The target is a DUF6941 family protein from Roseobacteraceae.

Target sequence: MNSEAYGTTLFCDDIRNENNGKLILVGCYTNEMNFSGPAPGMLPTFAALVNLRVPRDVEFSKIKLVVVKQLTSEREEIFKTEIEVTKEQREQAFSAVEHEKPEDQILAMTFPLSWTPLPIKEEGLIKVRAYLDDKIKLRLGALKINFPKADIEAESAAQT

Starting nanobody, numbered sequentially along the chain: QVQLVESGGGLVQAGGTLKLSCAASGSNTILGNAAWYRQAPGKQRELVASIIFDTLINYADSVKGRFTISKDNAENTLYLRMNSLKPEDTAVYYCKAEDFPSGGATDYWGQGTQVTVSS

Backbone model:
């Protein structure tokens, strides 16, 4: 059975450090962010905890991580990083899990990202994508952004 | 704005140990990609060690097995523990950090700390 890279993103308002090295995630979203007022909006803080997991038998020499604000009228990369990874670096990272069964030897990478502030001018999605060697695309999560909709009953009554 | 302050340099005899620190301030973000560089008199600044995404560590060949890079996210501090020091390790050591929230586009450098290894 082929191993695959995978990962997750948890979207929240803020990421904080505890004194013991643990993280505190404040104001976590599930699948949607709903603004209470009309567009445009602005998030005073916004954060994403991105976890990327790469099994040892998945070959790669480059990692790209991108966070995209995909709105109705525009697309903007609000974070991008690209790292070349040598064979020696990859093997050194896997040395930390060399005692595990081969199928459990997984390179774990964590990206705590934040924005202060993040403008959101219209409805859309915030997407997190990773690429290994520009060809293996990983969909690491998305957050839907909503603004209040016009009252449909009030609109219908006015048209009658 | 991020400010980086190195400390822990000094004079040490060959075979000795030093621990350098680089404290980051002026940001609420966890230190992103971070590294130590050094520059000996009359030489180009060279990479000593780097830590990327808290996982990918690189060392210059000349320091492998003797130096250890680490960071403390709670204290926003980068460390370089230097064991088995040699006279050729004599240099000004600089820390460098990237600011994750801005997409890593801005590099910040410390002012440097002198390390002198005597025979």
């Amino acid at each position: 059975m082929n191993s695959e890279a995978y990962g997750t993103t948890l979207f929240c308002d803020d990421i904080r450090n505890e004194n013991n090295g643990k993280l505190i995630l404040v104001g976590c979203y599930t699948n949607e962010m709903n603004f209470s007022g009309p567009a445009p909006g602005m998030l005073p803080t916004f954060a994403a905890l991105v976890n990327l997991r790469v099994p040892r038998d998945v070959e790669f020499s480059k990692i790209k991580l991108v966070v995209v604000k995909q709105l109705t009228s525009e697309r903007e990369e609000i974070f991008k990083t690209e790292i070349e990874v040598t064979k020696e670096q990859r093997e050194q990272a896997f040395s930390a899990v060399e005692h595990e069964k081969p199928e459990d030897q997984i390179l774990a990478m964590t990206f705590p990202l934040s924005w202060t502030p993040l403008p959101i001018k219209e409805e859309g999605l915030i997407k997190v994508r990773a690429y290994l060697d520009d060809k293996i695309k990983l969909r690491l999560g998305a957050l839907k952004i909503n603004f209040p909709k016009a009252d449909i009953e009030a609109e219908s009554a006015a048209q009658t | 704005q991020v400010q980086l302050v190195e400390s822990g340099g000094g004079l040490v005899q060959a075979g000795g140990t030093l621990k350098l620190s680089c404290a980051a301030s002026g940001s609420n973000t966890i230190l992103g990609n971070a590294a130590w560089y050094r520059q000996a008199p009359g030489k180009q600044r060279e990479l000593v060690a780097s830590i990327i995404f808290d996982t990918l560590i690189n060392y210059a060949d000349s320091v492998k097995g003797r130096f250890t890079i680490s960071k403390d996210n709670a204290e926003n501090t980068l460390y370089l523990r230097m064991n088995s020091l040699k006279p050729e390790d004599t240099a000004v050591y600089y820390c460098k950090a990237e600011d994750f929230p801005s997409g890593g586009a801005t590099d910040y450098w410390g002012q440097g700390t002198q390390v002198t290894v005597s025979s």

Every structure and binding effect here is a computational prediction, not a measurement.

## Mutant 1

The starting nanobody is the first template, and its contacts are unknown because it cannot be placed reliably on the target. What happens on changing Phe53 to Val in CDR2 and Ser102 to Asn in CDR3?

Prediction: The mutant is predicted to bind better and becomes the template. Val53 rests on target Met109 and Phe111. Asn102 pairs backbones with target Ser114, while its side chain hydrogen-bonds to the Thr116 backbone. Either substitution, or both, may anchor the nanobody.

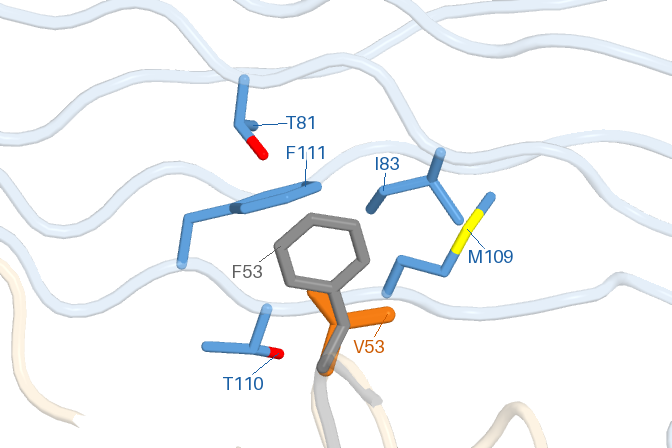
Phe53 to Val near target Met109 and Phe111, with the old side chain gray, the new one orange and target residues blue. Only one of the repeated predictions is pictured each time, with dashes for its possible hydrogen bonds; some don't hold up in repeat predictions, and the text doesn't count them.

## Mutant 2

In CDR1, Asn28 lies against target Asn17, and Thr29 against target Pro112. What is the effect of Asn28 to Lys with Thr29 to Met?

Prediction: Predicted affinity is about the same, and the template stays. Both new residues hydrogen-bond to target Asn17 through their backbones. Met29 meets target Asn17 and Leu23, while binder Leu31 takes over at Pro112, apparently an even exchange.

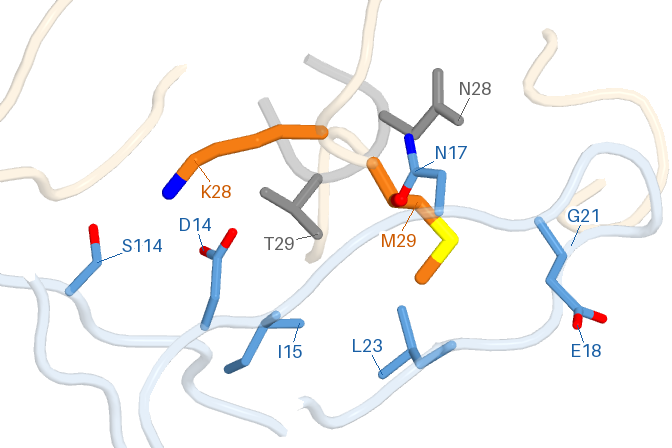
Asn28 to Lys and Thr29 to Met near target Asn17 and Leu23.

## Mutant 3

Binder Thr29 touches target Pro112, Val53 covers Met109 and Phe111, and Thr55 grazes Ala93 and Leu107 through Met109. Binder Asn33 has no lasting contact. How do Thr29 to Tyr, Asn33 to Ser, Val53 to Leu and Thr55 to Val fare together?

Prediction: Predicted affinity rises, and all four enter the template. Val55 settles on target Leu107 and Met109, Leu53 retains valine's partners, the Tyr29 backbone bonds to Asn17, and Ser33 stays uninvolved. Binder Ile30 and Phe100 gain contact with target Pro112, and Phe100 pairs backbones with Ser114. Replacing the Thr55 hydroxyl with a methyl plausibly suits the nonpolar patch, though no substitution is tested alone.

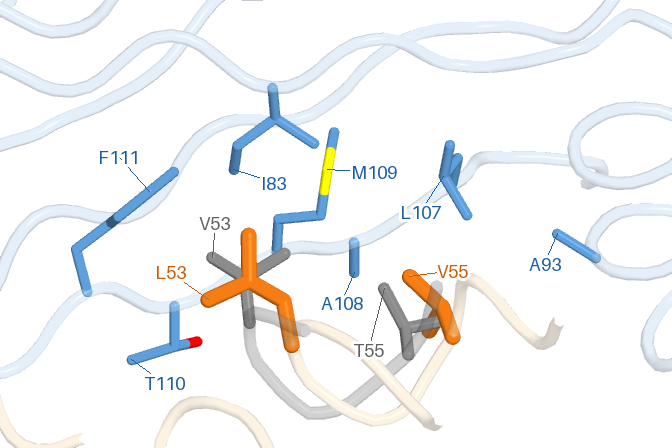
Val53 to Leu and Thr55 to Val near target Leu107, Met109 and Phe111.

## Mutant 4

Binder Ile57 brushes target Gln89, and binder Asn102 hydrogen-bonds to Ser114 and Thr116. What follows from Ile57 to Pro with Asn102 to Ser?

Prediction: The pair is predicted to be very damaging and is dropped. No reliable complex emerges. Serine may be too short to reach target Thr116, or proline may distort CDR2.

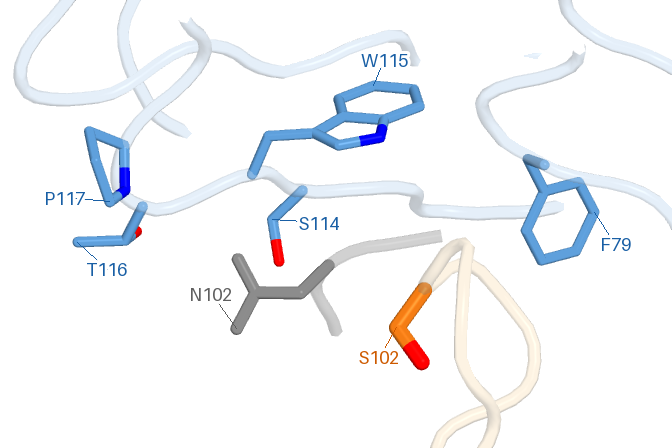
Asn102 to Ser, overlaid on the template's pose, near target Ser114 and Thr116.

## Mutant 5

The backbone of binder Tyr29 bonds to target Asn17. Binder Phe100 sits against Phe79, Pro112 and Leu113 and pairs backbones with Ser114. What do Tyr29 to Ala and Phe100 to Ala do?

Prediction: Predicted affinity falls sharply, so the template is kept. The mutant's placement is uncertain. Alanine probably cannot fill the hydrophobic site of Phe100, although losing Tyr29 may contribute.

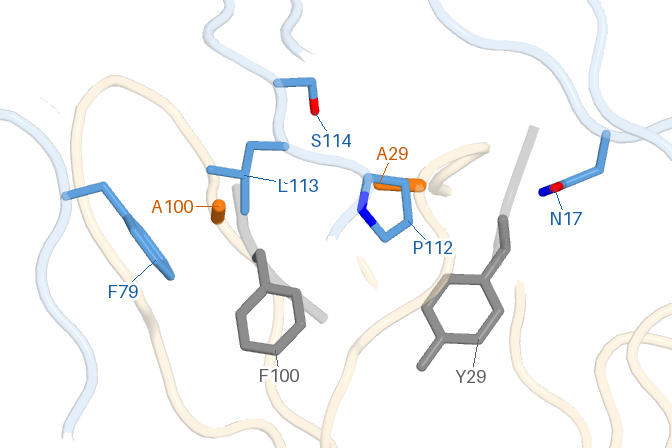
Tyr29 to Ala and Phe100 to Ala near target Asn17, Phe79 and Pro112.

## Mutant 6

Binder Tyr29 bonds to target Asn17, Leu53 contacts Met109 and Phe111, and Val55 contacts Leu107 and Met109. How does the nanobody respond to Tyr29 to Asn, Leu53 to His and Val55 to Leu?

Prediction: It is predicted to bind far worse, and none is retained. With no dependable structure, the cause is open: polar histidine may suit the greasy patch poorly, or the larger Leu55 may crowd it.

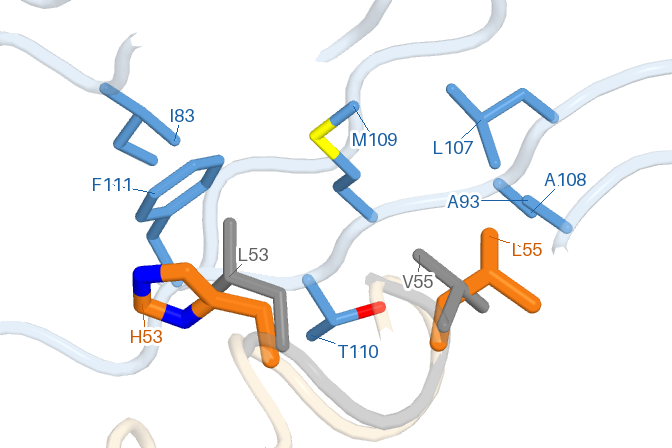
Leu53 to His and Val55 to Leu near target Leu107, Met109 and Phe111.

## Mutant 7

In CDR2, Ile52 leans on target Ile83, and Ile57 just reaches target Gln89. What comes of Ile52 to Leu with Ile57 to Thr?

Prediction: Predicted affinity falls, and the template stands. Thr57 hydrogen-bonds to target Gln92 and, through its backbone, to Gln89. However, Leu52 only skims target Ile83, and binder Val55 loses Met109. Hydrogen bonds, which compete with water, may not repay the lost hydrophobic packing.

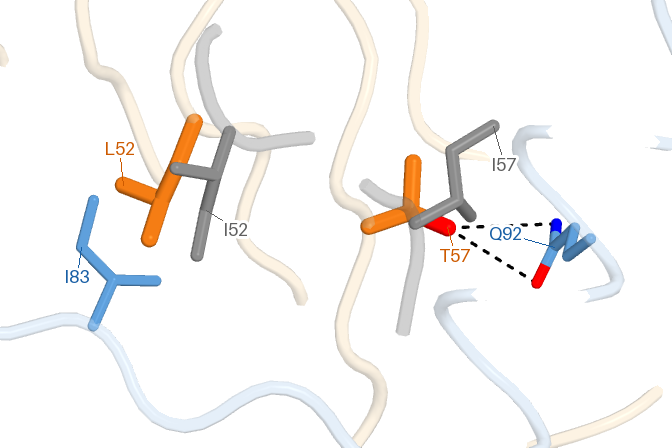
Ile52 to Leu and Ile57 to Thr near target Ile83 and Gln92.

## Mutant 8

Binder Ile30 contacts target Ile15, Leu23 and Pro112, and Leu56 contacts Val85. Binder Asn102 bonds to Ser114 and Thr116, while Gly103 grazes Ile78 through Lys80, Ser114 and Trp115. What results from Ile30 to Ser, Leu56 to Val, Asn102 to Ile and Gly103 to Ile?

Prediction: The set is predicted to be severely damaging and is discarded. The nanobody has no well-defined position. Smaller side chains at 30 and 56, a lost hydrogen bond at 102 and added bulk at 103 are all possible causes.

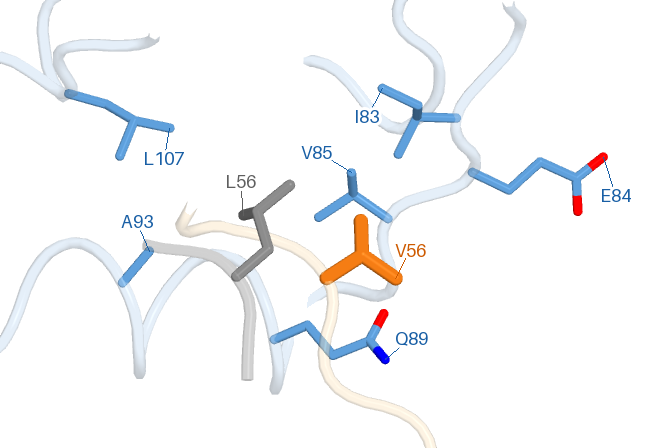
Leu56 to Val near target Ile83, Val85 and Leu107.

## Mutant 9

Binder Ile57 makes only glancing contact with target Gln89. What does Ile57 to Phe do alone?

Prediction: The substitution is predicted to be tolerated, with little change, and is not adopted. Phe57 bonds to target Gln89 through its backbone, so the ring itself seems to add little.

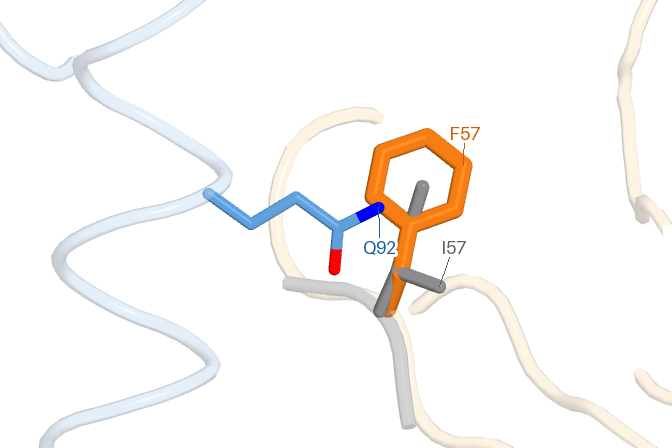
Ile57 to Phe near target Gln92.

## Mutant 10

Pro101 in CDR3 lightly touches target Ser114. How does Pro101 to Val affect binding?

Prediction: This substitution is predicted to be advantageous and joins the template. Val101 touches Ser114 just as lightly, so its own contacts do not explain the gain. Neighboring Phe100 now reaches target Phe111, suggesting that removing proline's constraint lets the loop seat better.

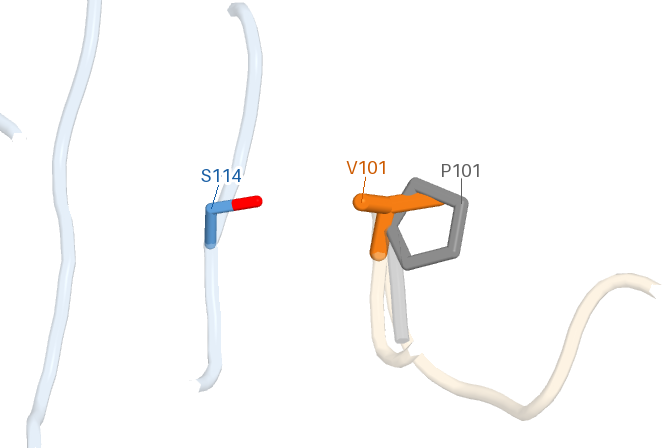
Pro101 to Val near target Ser114.

## Mutant 11

Binder Ile52 and Leu53 both meet target Ile83, with Leu53 also on Met109 and Phe111. Binder Ile57 now rests on Gln92, and Gly103 skirts Ile78 through Lys80 and Trp115. What happens with Ile52 to Leu, Leu53 to Glu, Ile57 to Val and Gly103 to Thr?

Prediction: The mutant is predicted to bind much worse, leaving the template unchanged. Its contacts cannot be assigned. Burying glutamate's charge among nonpolar side chains is probably costly, but the other substitutions may share the blame.

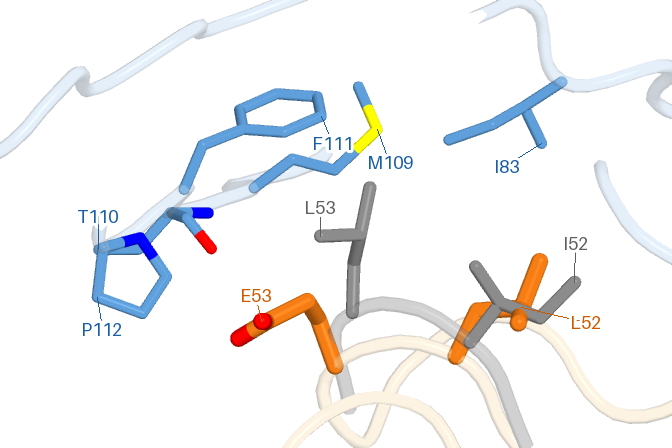
Ile52 to Leu and Leu53 to Glu, overlaid on the template's pose, near target Ile83, Met109 and Phe111.

## Mutant 12

Binder Asn28 lies against target Arg16. Binder Phe100 contacts Phe79, Phe111, Pro112 and Leu113 and pairs with Ser114. What is expected of Asn28 to Asp with Phe100 to Tyr?

Prediction: Predicted affinity holds roughly steady, and neither is carried forward. Tyr100 preserves the contacts of phenylalanine. Asp28 hardly reaches target Arg16, so the opposite charges apparently form no useful salt bridge.

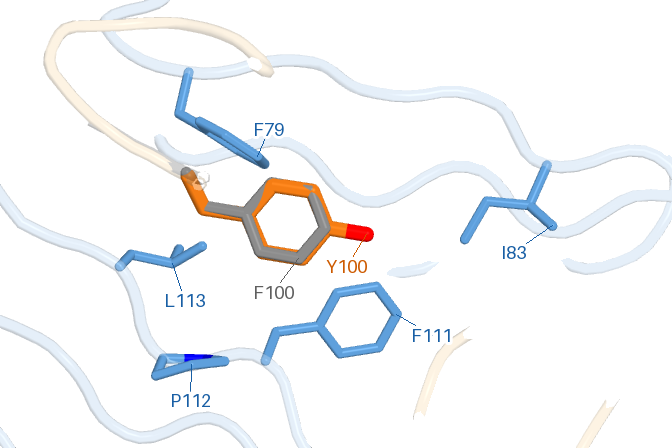
Phe100 to Tyr near target Phe79, Phe111, Pro112 and Leu113.

## Mutant 13

Binder Tyr29 bonds through its backbone to target Asn17, Ile30 sits among Ile15, Leu23 and Pro112, and Asn58 brushes Gln89. How do Tyr29 to His, Ile30 to Pro and Asn58 to Lys fare?

Prediction: Together they are predicted to be advantageous, giving a new template. His29 rests on target Pro112 and hydrogen-bonds to the backbones of Ile15 and Pro112. Pro30 keeps isoleucine's partners and adds target Asn17, while Lys58 lies along target Gln89. The bridging histidine, a stiffer CDR1 and lysine's reach could each help.

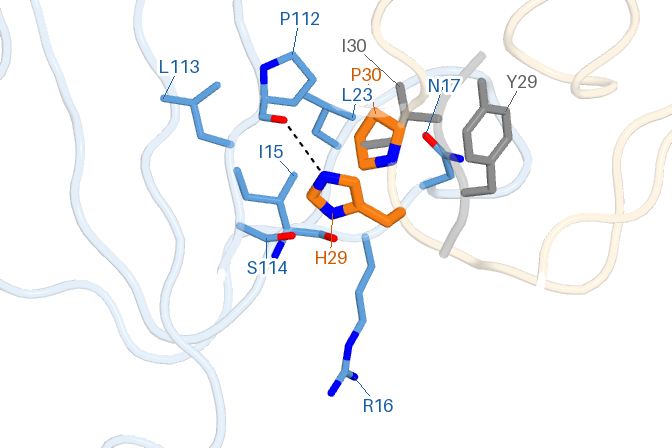
Tyr29 to His and Ile30 to Pro near target Ile15, Asn17, Leu23 and Pro112.

## Mutant 14

Binder His29 bridges target Ile15 and Pro112, Ile52 contacts Ile83, and Gly103 passes close to Ile78 through Lys80 and Trp115. What do His29 to Asn, Ile52 to Val and Gly103 to Tyr bring?

Prediction: Predicted affinity falls steeply, and the template is retained. Asn29 still bonds to target Ile15 and touches Pro112, but loses the hydrogen bond to Pro112. Val52 stays on target Ile83, joined by binder Leu53, and Tyr103 both contacts and pairs backbones with target Ile78. The broken bridge may matter, but these contacts hardly explain so large a drop.

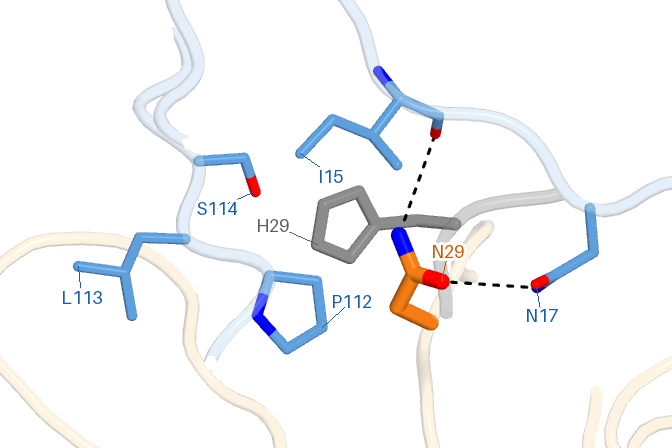
His29 to Asn near target Ile15 and Pro112.

## Mutant 15

Binder Phe100 nestles among target Phe79, Phe111, Pro112 and Leu113 and pairs backbones with Ser114. What does Phe100 to Leu do?

Prediction: Leucine is predicted to be tolerated, with no clear gain, so the template keeps Phe100. Leu100 preserves all those contacts, and binder Gly103 gains a backbone pairing with target Ile78. The site seems to need hydrophobic bulk more than aromaticity.

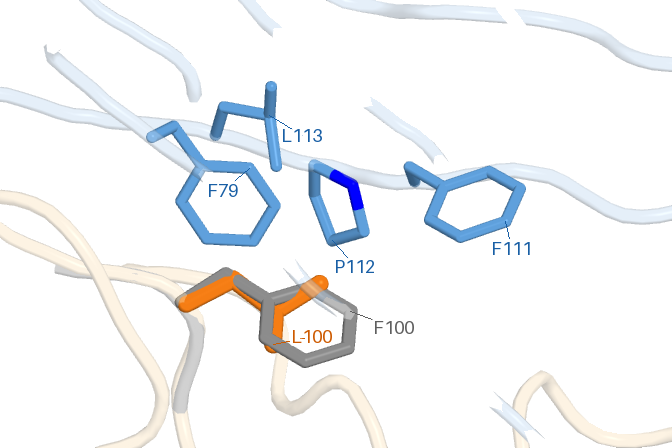
Phe100 to Leu near target Phe79, Phe111, Pro112 and Leu113.

## What the predictions favor

The best design is mutant 13, which also inherits from mutants 1, 3 and 10. It is predicted to bind far better than the starting nanobody, with moderate confidence in the modeled interface.

Final sequence: QVQLVESGGGLVQAGGTLKLSCAASGSNHPLGSAAWYRQAPGKQRELVASIILDVLIKYADSVKGRFTISKDNAENTLYLRMNSLKPEDTAVYYCKAEDFVNGGATDYWGQGTQVTVSS

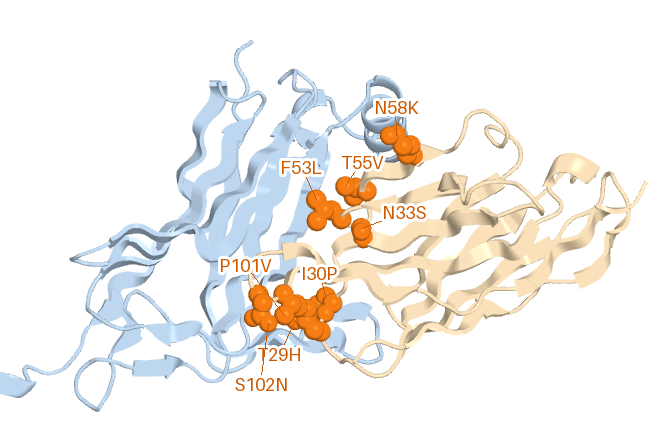
The final complex, with the target pale blue, the binder pale orange and side chains that differ from the start as orange spheres.

The predictions favor hydrophobic packing combined with hydrogen bonds to the target's backbone. In CDR3, that means a large, mostly nonpolar residue at 100 (Phe, Leu or Tyr) against target Phe79 and Phe111 through Leu113, Val over Pro at 101, and Asn102 bonding to target Ser114 and Thr116. In CDR2, aliphatic Ile52, Leu53, Val55 and Leu56 cover target Ile83, Val85, Leu107, Met109 and Phe111. Position 57 accepts Ile or Phe, and Lys58 contacts target Gln89. In CDR1, the favored pair is His29, bridging the backbones of target Ile15 and Pro112, and Pro30 packed beside it.

The predictions disfavor mutants with His or Glu at binder position 53, Leu or Val at 52, Pro at 57, Ala at 100, Asn at 29, Ser at 30, a replacement for Asn102, or anything larger than Gly tried at 103. Each of these substitutions appears only alongside others, so they are risks to avoid rather than proven causes.